# Mutating an antibody Fv against a HicB-like antitoxin

The target is a HicB-like antitoxin domain-containing protein from Ligilactobacillus.

Target sequence: MEETFVAYPIVITPEKNNEYYQYLVFLPDFGTYCQANSIIEALRVAVKFIRDYALTNELPPMKLELPHSIGEQLVTFVNLEMSN

Starting Fv, with heavy (HC) and light (LC) chains each numbered sequentially: VH: QVQLVQSGAEVKKPGASVKVSCKASGYTFTDYAINWMRQAPGQGLEWMGWIRPDSGETTYADKFQGRVTFTLDTSISTAYMELSRLRSDDTAVYYCARYLAKNAGWFFGKWGQGTLVTVSS VL: DVVMTQSPLSLPVTLGQPASISCRSSQSDLPSYIVVPSHWYLQKPGQSPQLLIYLTSNRLWGVPDRFSGSGSGTDFTLKISRVEAEDVGVYYCMQSLGFISTFGQGTKLEIK

The two are predicted to dock like this:
């Protein structure tokens, strides 16, 4: 069994006064946004999205490009181990 | 200061092609996709697609697939949009735009001044 | 294909009064943790569009605080608490999903 590690950038935007979620999580390599109510949940939901995506799709190339933040956005990478 | 400066107005006959330029300044050209929109007289905005300057990768809106081509000249920080087989309903103001920030979300923060393309016989 | 539907398409407002513009996305059937935010642009007469609100509720620097955005799911709203003469123009909502951007039809705001 060969283990593969992948990393993708995410951009977390605080959504103050939003009734449904406190954070918006953008995954630029996937063109998708997720919702979260804490930073820890933001990290977890991003990993969940990537794992779910990989079940039926080939993962996009890891470009390792750092997004530029605006306002109170947080930029980080999520890392995960992929089996295959 | 970030600027997108477009080429001047064009008048074309049906069946011809037009090539609109968009010259970027004030930032690293290869960091931002260039998006193209158009607006027919009295009508709303219509997204045509984008090109990534770092790779040349393009996405075209279905409506324009097969008629539009996006190209680049990175040496002069310029993007081009070429629309072929022009029809009278292609008369519009054409805009280039880039995202507000690199990969921080896909919303347009900087727009060119627009290029009027008139297609008439 | 995603369709963004704005209401109303024409909005005459008395100076100093509030205004509200709705935008509805046809996008559906997404996992509960997926969202698609909306963005708002103003095109003043004779000008290029300009960004007002990004990611549903974030005002761009320099945009007056009388503008606010809200919404979730498929329903989004732009509000102006007190309309001023400089607010005249056409307002567009927009979404981007899967590398595709889609604009609403526009709402023309004018002073009556």
């Amino acid at each position: 069994m060969e283990e593969t590690f992948v990393a993708y950038p995410i951009v977390i935007t605080p959504e103050k006064n939003n009734e449904y979620y406190q954070y918006l999580v953008f995954l630029p390599d996937f063109g998708t946004y997720c919702q979260a109510n804490s930073i820890i949940e933001a990290l977890r939901v991003a990993v969940k999205f990537i794992r779910d995506y990989a079940l039926t799709n080939e993962l996009p190339p890891m470009k390792l490009e750092l997004p530029h933040s605006i306002g109170e956005q947080l930029v980080t990478f999520v890392n995960l181990e992929m089996s295959n | 200061q970030v600027q997108l400066v477009q080429s001047g107005a064009e008048v074309k006959k049906p069946g011809a092609s037009v090539k609109v330029s968009c010259k970027a300044s004030g930032y690293t050209f290869t960091d931002y996709a260039i998006n193209w929109m158009r607006q027919a007289p009295g009508q709303g905005l219509e997204w045509m697609g984008w090109i990534r300057p770092d790779s040349g990768e393009t996405t075209y809106a279905d409506k324009f697939q097969g008629r539009v081509t996006f190209t680049l000249d990175t040496s002069i920080s310029t993007a081009y949009m070429e629309l072929s087989r022009l029809r009278s309903d292609d008369t519009a103001v054409y805009y280039c735009a880039r995202y507000l920030a690199k990969n921080a979300g896909w919303f347009f923060g900087k727009w060119g001044q627009g290029t009027l393309v008139t297609v008439s016989s | 294909d995603v369709v963004m539907t704005q209401s109303p398409l024409s909005l005459p407002v008395t100076l100093g009064q509030p205004a509200s513009i709705s935008c509805r996305s046809s996008q559906s059937d997404l996992p509960s943790y997926i969202v698609v935010p909306s963005h708002w642009y103003l095109q003043k007469p004779g000008q290029s569009p300009q960004l007002l609100i990004y990611l549903t509720s974030n005002r761009l620097w320099g945009v007056p605080d009388r503008f606010s955005g809200s919404g979730s799911g498929t329903d989004f709203t732009l509000k102006i608490s007190r309309v001023e003469a400089e607010d005249v123009g056409v307002y567009y909502c927009m979404q981007s999903l899967g590398f595709i951007s889609t604009f609403g039809q526009g709402t023309k705001l004018e002073i009556k």

Every structure and binding outcome here is computed rather than measured.

## LC P37S and LC L55V

LC P37 and LC L55 both rest against target strand residues L24 and Y33, and LC L55 also reaches target T13. In the prediction, swapping them for serine and valine seems to hurt binding.

The serine only grazes target Y33, and the valine loses T13. The pair probably covers this hydrophobic patch less well. The starting Fv remains the working design.

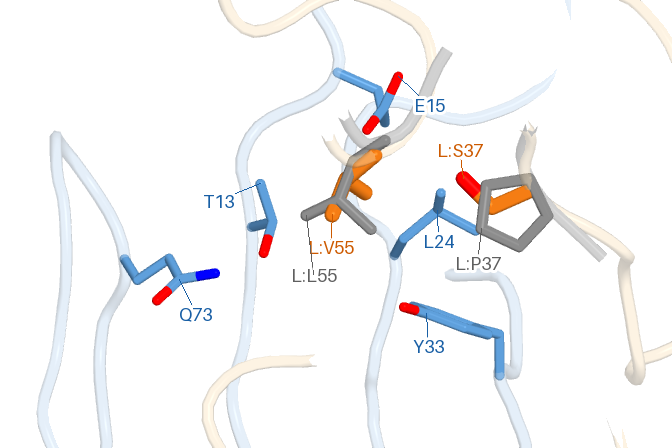
LC P37S and LC L55V near target T13, L24 and Y33, with old side chains gray, new ones orange and target residues blue. Throughout, dashed lines are the polar contacts of just the one model drawn; the text counts only contacts that most of the models share.

## HC R52S

HC R52, in CDR-H2, sits close to another positive charge, target K63. Versus the working design, the serine mutant is predicted to bind far worse.

This mutant cannot be placed reliably on the target. Removing a repulsion would ordinarily help, so the contacts leave the result unexplained.

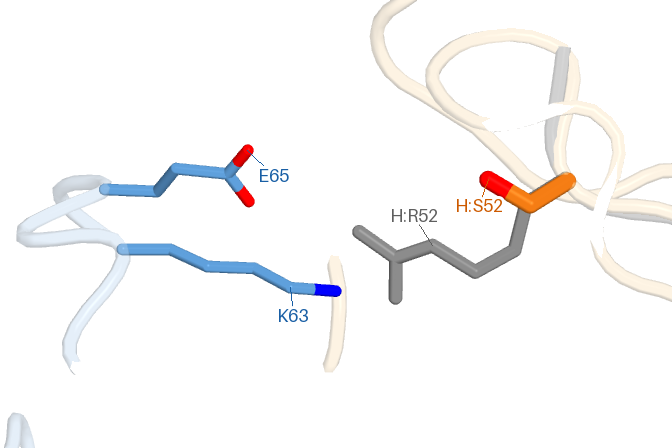
HC R52S laid onto the working design's pose, near target K63 and E65.

## HC W106P

In CDR-H3, HC W106 lies against target F26 and G31, and its backbone hydrogen-bonds to target Y33. With proline here, predicted affinity increases sharply.

The proline touches target F26 and Y33, and the backbone of HC A104 now bonds to that tyrosine, although HC K102 lets go of target H68. A compact, rigid ring may seat the loop better on this aromatic surface. The mutant becomes the working design.

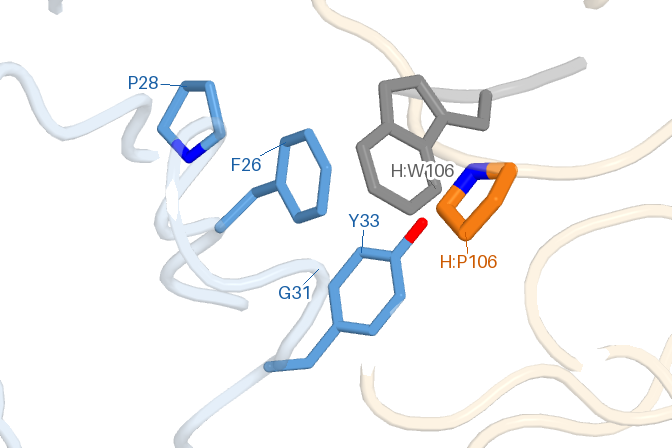
HC W106P beside target F26, G31 and Y33.

## LC V35Y

LC V35, in CDR-L1, pairs backbones with target Y33 and also touches target Y21 and C34. If you make it tyrosine, modelled binding goes down.

The pairing survives, and the ring trades target Y21 for L24 and Q35. Elsewhere, contacts with target E15 and Y20 disappear, suggesting that the extra bulk nudges the light chain out of place.

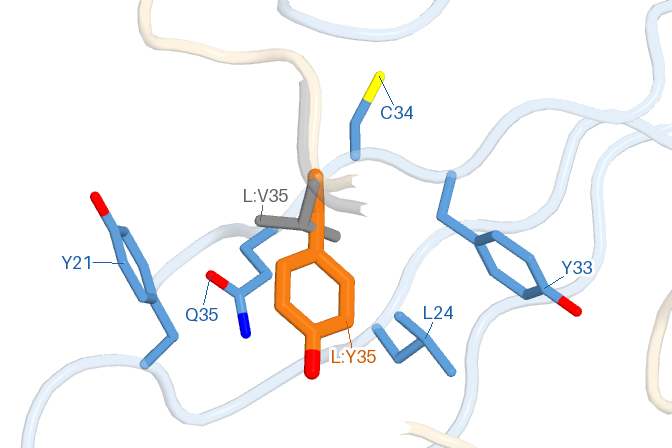
LC V35Y among target Y21, L24, Y33 and Q35.

## HC F107L and LC F99D

HC F107 just brushes target Y33, while LC F99, in CDR-L3, covers the target's D29–G31 loop. Leucine and aspartate in their places seem to hurt predicted binding badly.

Neither new residue holds a stable contact. The aspartate may be repelled by target D29, though the leucine could share the blame.

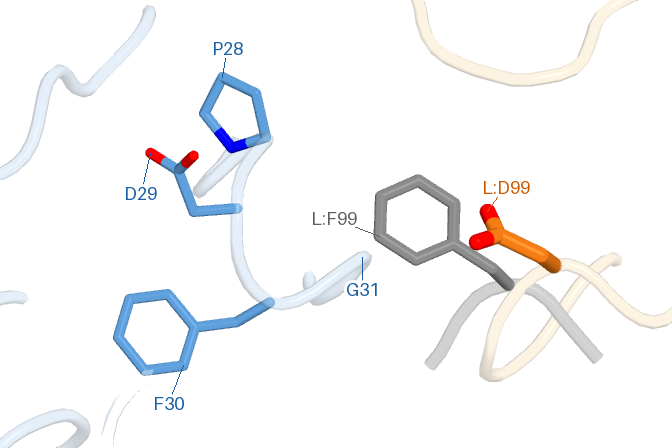
LC F99D beside target D29, F30 and G31.

## HC N103F and HC G105W

HC N103 touches target V11 and P67 and hydrogen-bonds to the backbone of target H68. HC G105 skims target F26 and Y33. With two aromatics here, the mutant is expected to bind worse than the working design.

The phenylalanine meets target E65 and P67, and the tryptophan spreads over target V11, F26, I70 and Q73. However, HC A104 loses its bond to target Y33, and HC D54 approaches the like-charged target E65. The added packing may come at the cost of loop position.

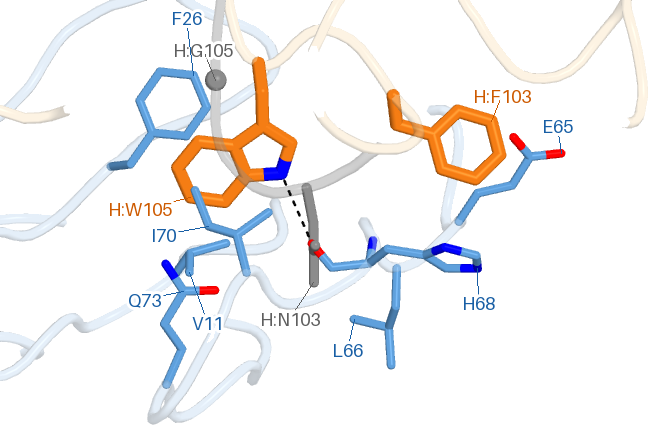
HC N103F and HC G105W near target V11, F26, E65 and I70, with the old binder laid onto the new pose.

## LC L97Q and LC G98D

LC L97 leans on target T32, and LC G98 pairs backbones with target G31. Following the change to glutamine and aspartate, computed affinity decreases.

The backbone bond holds, but the glutamine makes only glancing contact and LC F99 slips off target D29 and F30. These polar side chains may suit the surface poorly.

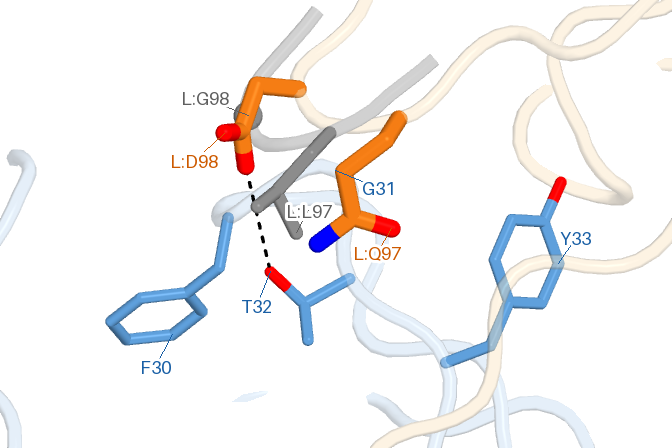
LC L97Q and LC G98D near target G31, T32 and Y33.

## HC N103T and LC N58K

HC N103, on target V11 and P67, becomes threonine. LC N58, a CDR-L2 residue hydrogen-bonded to target E15, becomes lysine. Together they seem to help binding in the prediction.

The threonine keeps the packing and exchanges the bond to target H68 for bonds to target Q73. The lysine forms a salt bridge with target E15. Either could explain the gain, and both join the working design.

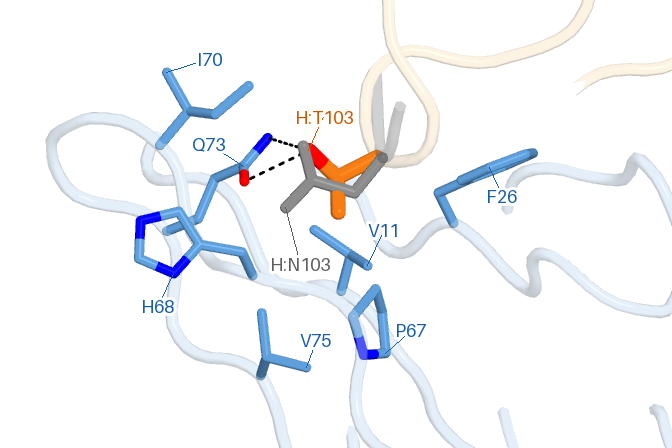
HC N103T among target V11, P67, H68 and Q73.

## HC A104L and LC G98Y

HC A104 and LC G98 contribute backbone hydrogen bonds, to target Y33 and G31 respectively. With leucine and tyrosine there, the mutant is predicted to bind better than the working design.

Both bonds persist. The leucine reaches target I70, while the tyrosine covers target T32 and helix residues F49 and Y53 and adds a backbone bond to T32. Burying more hydrophobic surface probably helps. Both mutations are carried forward.

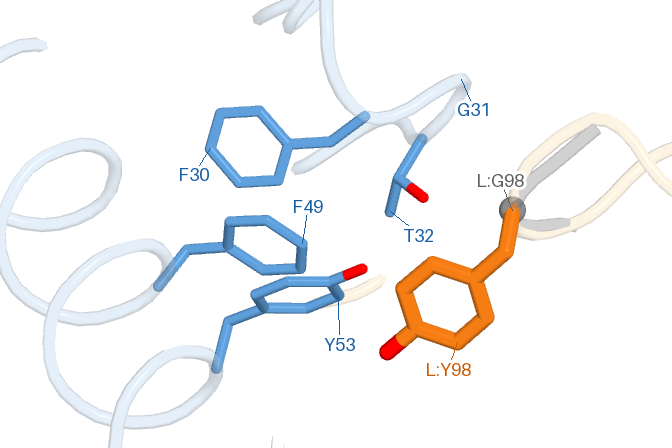
LC G98Y beside target T32, F49 and Y53.

## LC V35Y and LC F99Q

LC V35 lies along the target's Y33–Q35 strand, and LC F99 on its D29–G31 loop. If you substitute tyrosine and glutamine, predicted binding drops.

The glutamine stays on the loop, bonding to the backbone of target D29. The tyrosine adds target L24, while HC L104 leaves target I70. LC V35Y is the likelier culprit, having been unfavorable alone.

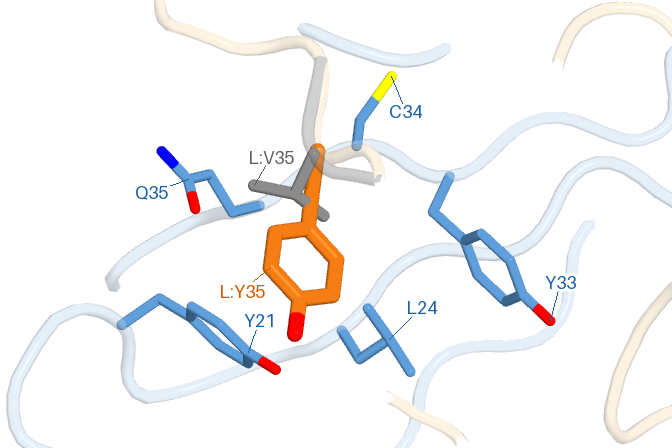
LC V35Y with target Y21, L24 and Y33–Q35.

## HC G105D and HC F107Q

HC G105 and HC F107 both sit at the edge of contact with target Y33. Aspartate and glutamine here appear to weaken modelled binding.

Both hydrogen-bond to that tyrosine, but HC T103 loses its bonds to target Q73, and a salt bridge between HC D54 and target K63 breaks. The new bonds apparently do not repay those losses.

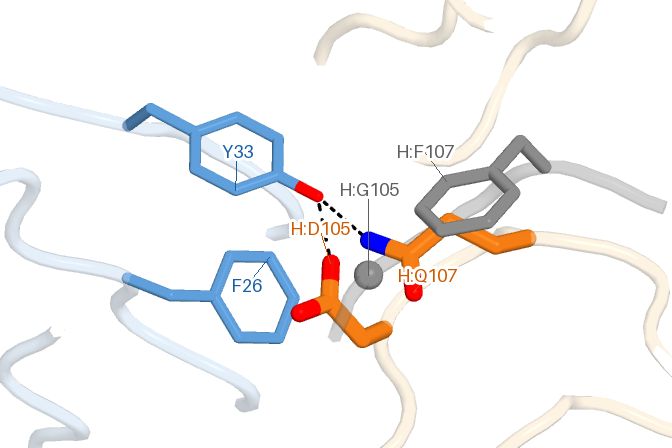
HC G105D and HC F107Q near target F26 and Y33.

## HC T103W and HC G105W

HC T103 touches target V11 and P67 and bonds to Q73, while HC G105 hardly meets the target. Against the working design, the double tryptophan mutant is computed to bind less well.

Both rings reach target P28, but HC position 103 gives up target V11 and Q73, and HC L104 loses its bond to target Y33. The loop probably shifts to accommodate the bulk.

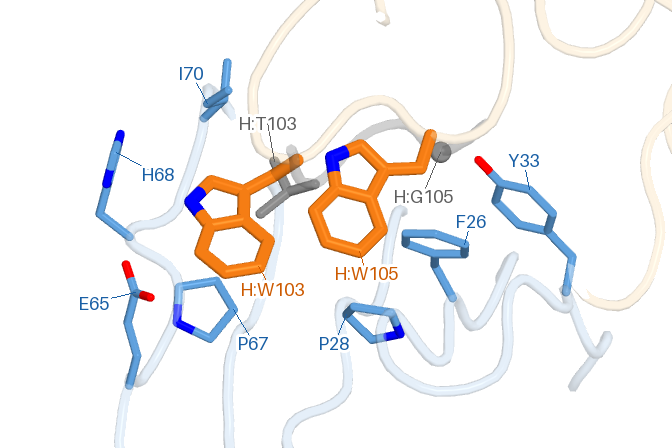
HC T103W and HC G105W near target F26, P28, E65 and P67.

## HC G105S and LC Y98D

HC G105 grazes target F26 and Y33, and LC Y98 covers target T32, F49 and Y53. With serine and aspartate, predicted affinity falls steeply.

The serine adds no real contact, and the aspartate keeps only the backbone bond to target G31. Lost aromatic packing is a likely cause, though HC L104 also loses its bond to target Y33.

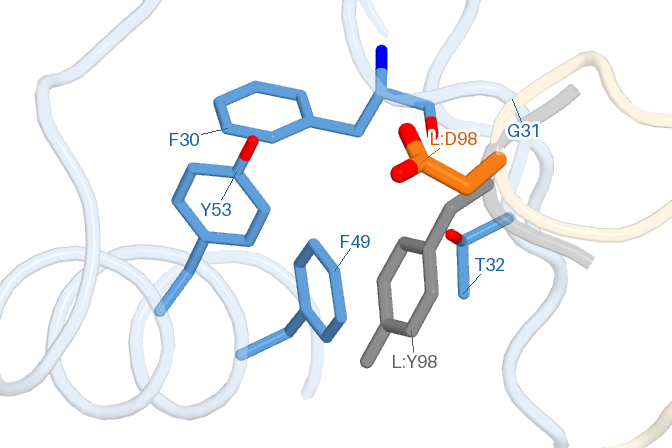
LC Y98D beside target G31, T32, F49 and Y53.

## HC G109A

HC G109, in CDR-H3, has no lasting contact with the target. Make it alanine, and expected binding stays about level.

The alanine is also off the interface. HC L104 loses target I70, hinting that this contact matters little. The working design keeps its glycine.

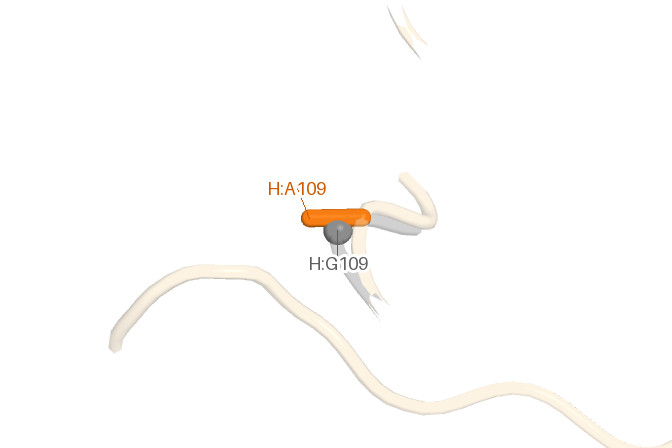
HC G109A, with no target residue close enough to draw.

## HC L104E and LC F99G

HC L104 touches target I70, and LC F99 rests on target D29–G31. Changing them to glutamate and glycine seems to make little difference to predicted binding.

Both packing contacts go, but the glutamate retains the backbone bond to target Y33 and the glycine gains one to target G31. Backbone bonding may compensate for the missing ring. Neither mutation is kept.

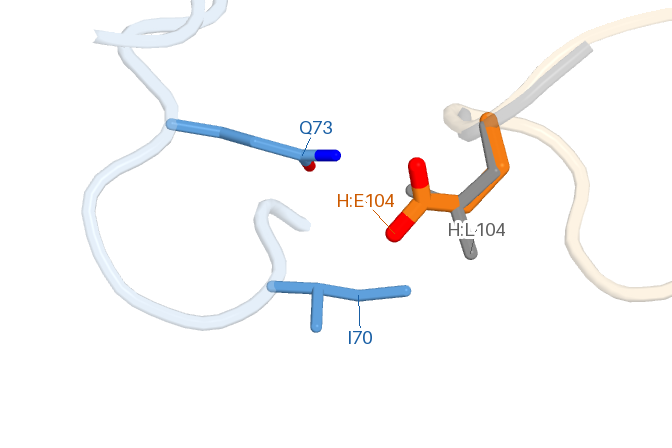
HC L104E near target I70 and Q73.

## LC V35Y and LC K58Y

LC V35 pairs with target Y33, and LC K58 forms the salt bridge to target E15. With tyrosine at both, the mutant is predicted to bind more weakly than the working design.

The salt bridge becomes a hydrogen bond, and LC S32 and LC Y33 lose their backbone bonds to target Q35. Crowding in CDR-L1 and the lost charge pair may both contribute.

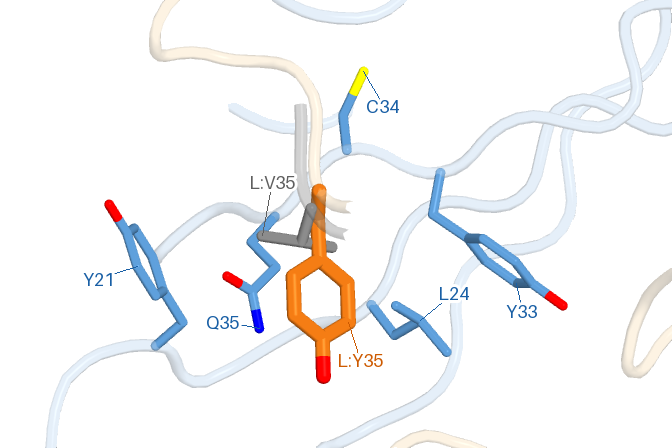
LC V35Y against target L24, Y33, C34 and Q35.

## HC G105A and LC Y33L

HC G105 sits lightly by target F26. LC Y33 touches target C34 and helix residues V45, K48 and F49, and hydrogen-bonds to target D52. With alanine and leucine, computed affinity decreases greatly.

The leucine loses target V45 and, lacking a hydroxyl, the D52 bond. The alanine presses on target F26 and bonds to target Y33, which HC L104 and HC P106 release. Either disturbance could be costly.

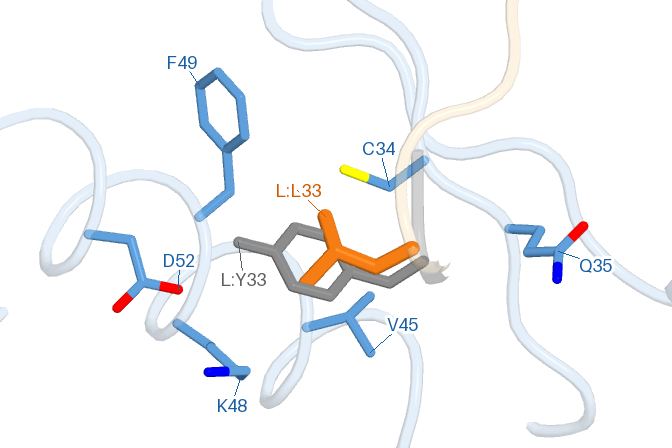
LC Y33L among target V45, K48, F49 and D52.

## HC L104R and LC S101A

HC L104 contacts target I70 and Y33, while LC S101 has no regular partner on the target. If you put in arginine and alanine, modelled binding stays roughly put.

The arginine preserves both contacts and the alanine makes none, suggesting that HC position 104 works mainly through its backbone. The working design is unchanged.

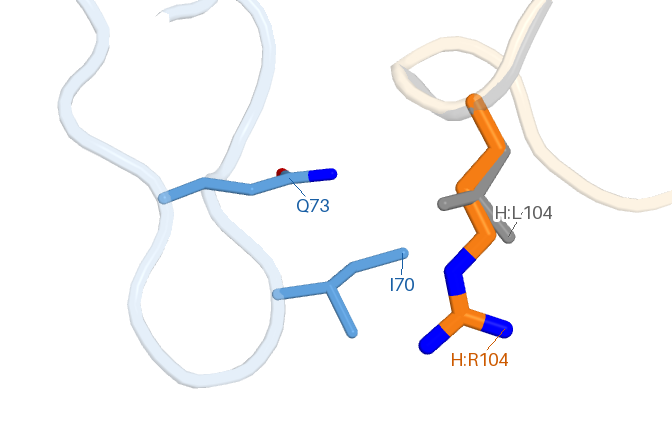
HC L104R near target I70 and Q73.

## The final design

The best design carries HC N103T, HC A104L, HC W106P, LC N58K and LC G98Y. It is predicted to bind far better than the start, with a confidently modelled interface.

Final sequence: VH: QVQLVQSGAEVKKPGASVKVSCKASGYTFTDYAINWMRQAPGQGLEWMGWIRPDSGETTYADKFQGRVTFTLDTSISTAYMELSRLRSDDTAVYYCARYLAKTLGPFFGKWGQGTLVTVSS VL: DVVMTQSPLSLPVTLGQPASISCRSSQSDLPSYIVVPSHWYLQKPGQSPQLLIYLTSKRLWGVPDRFSGSGSGTDFTLKISRVEAEDVGVYYCMQSLYFISTFGQGTKLEIK

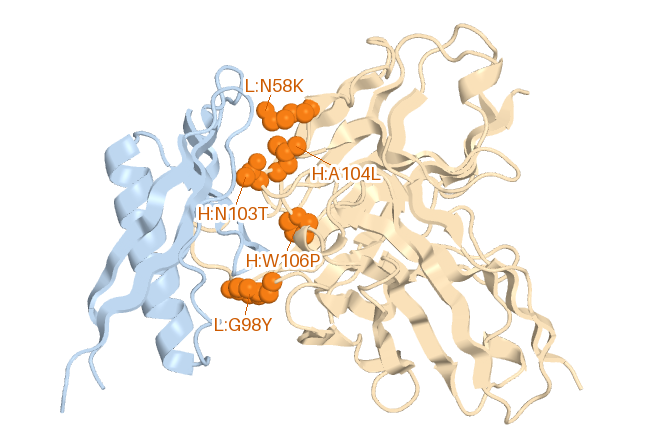
The final complex, with the target pale blue, the binder pale orange and side chains that differ from the start as orange spheres.

## What this target wants from a binder

The predictions favor a light chain that pairs its backbone with target G31, Y33 and Q35 and sets tyrosines at LC 33 and LC 98 against the helix around target F49. They prefer a compact valine at LC 35, with LC P37 and LC L55 covering the strand surface. LC K58 complements target E15.

On the heavy chain, they favor proline at 106 against target F26 and Y33, the only gain traced to a single mutation. Threonine at HC 103 suits target Q73, and HC R52 is worth keeping, for unclear reasons. HC 104 appears to tolerate hydrophobic or charged side chains.

The predictions disfavor tyrosine at LC 35 and, on the evidence of paired mutations only, aspartate at LC 98 or 99, large aromatics at HC 103 and replacements for HC G105. Added bulk looks most promising where it leaves the existing hydrogen bonds intact.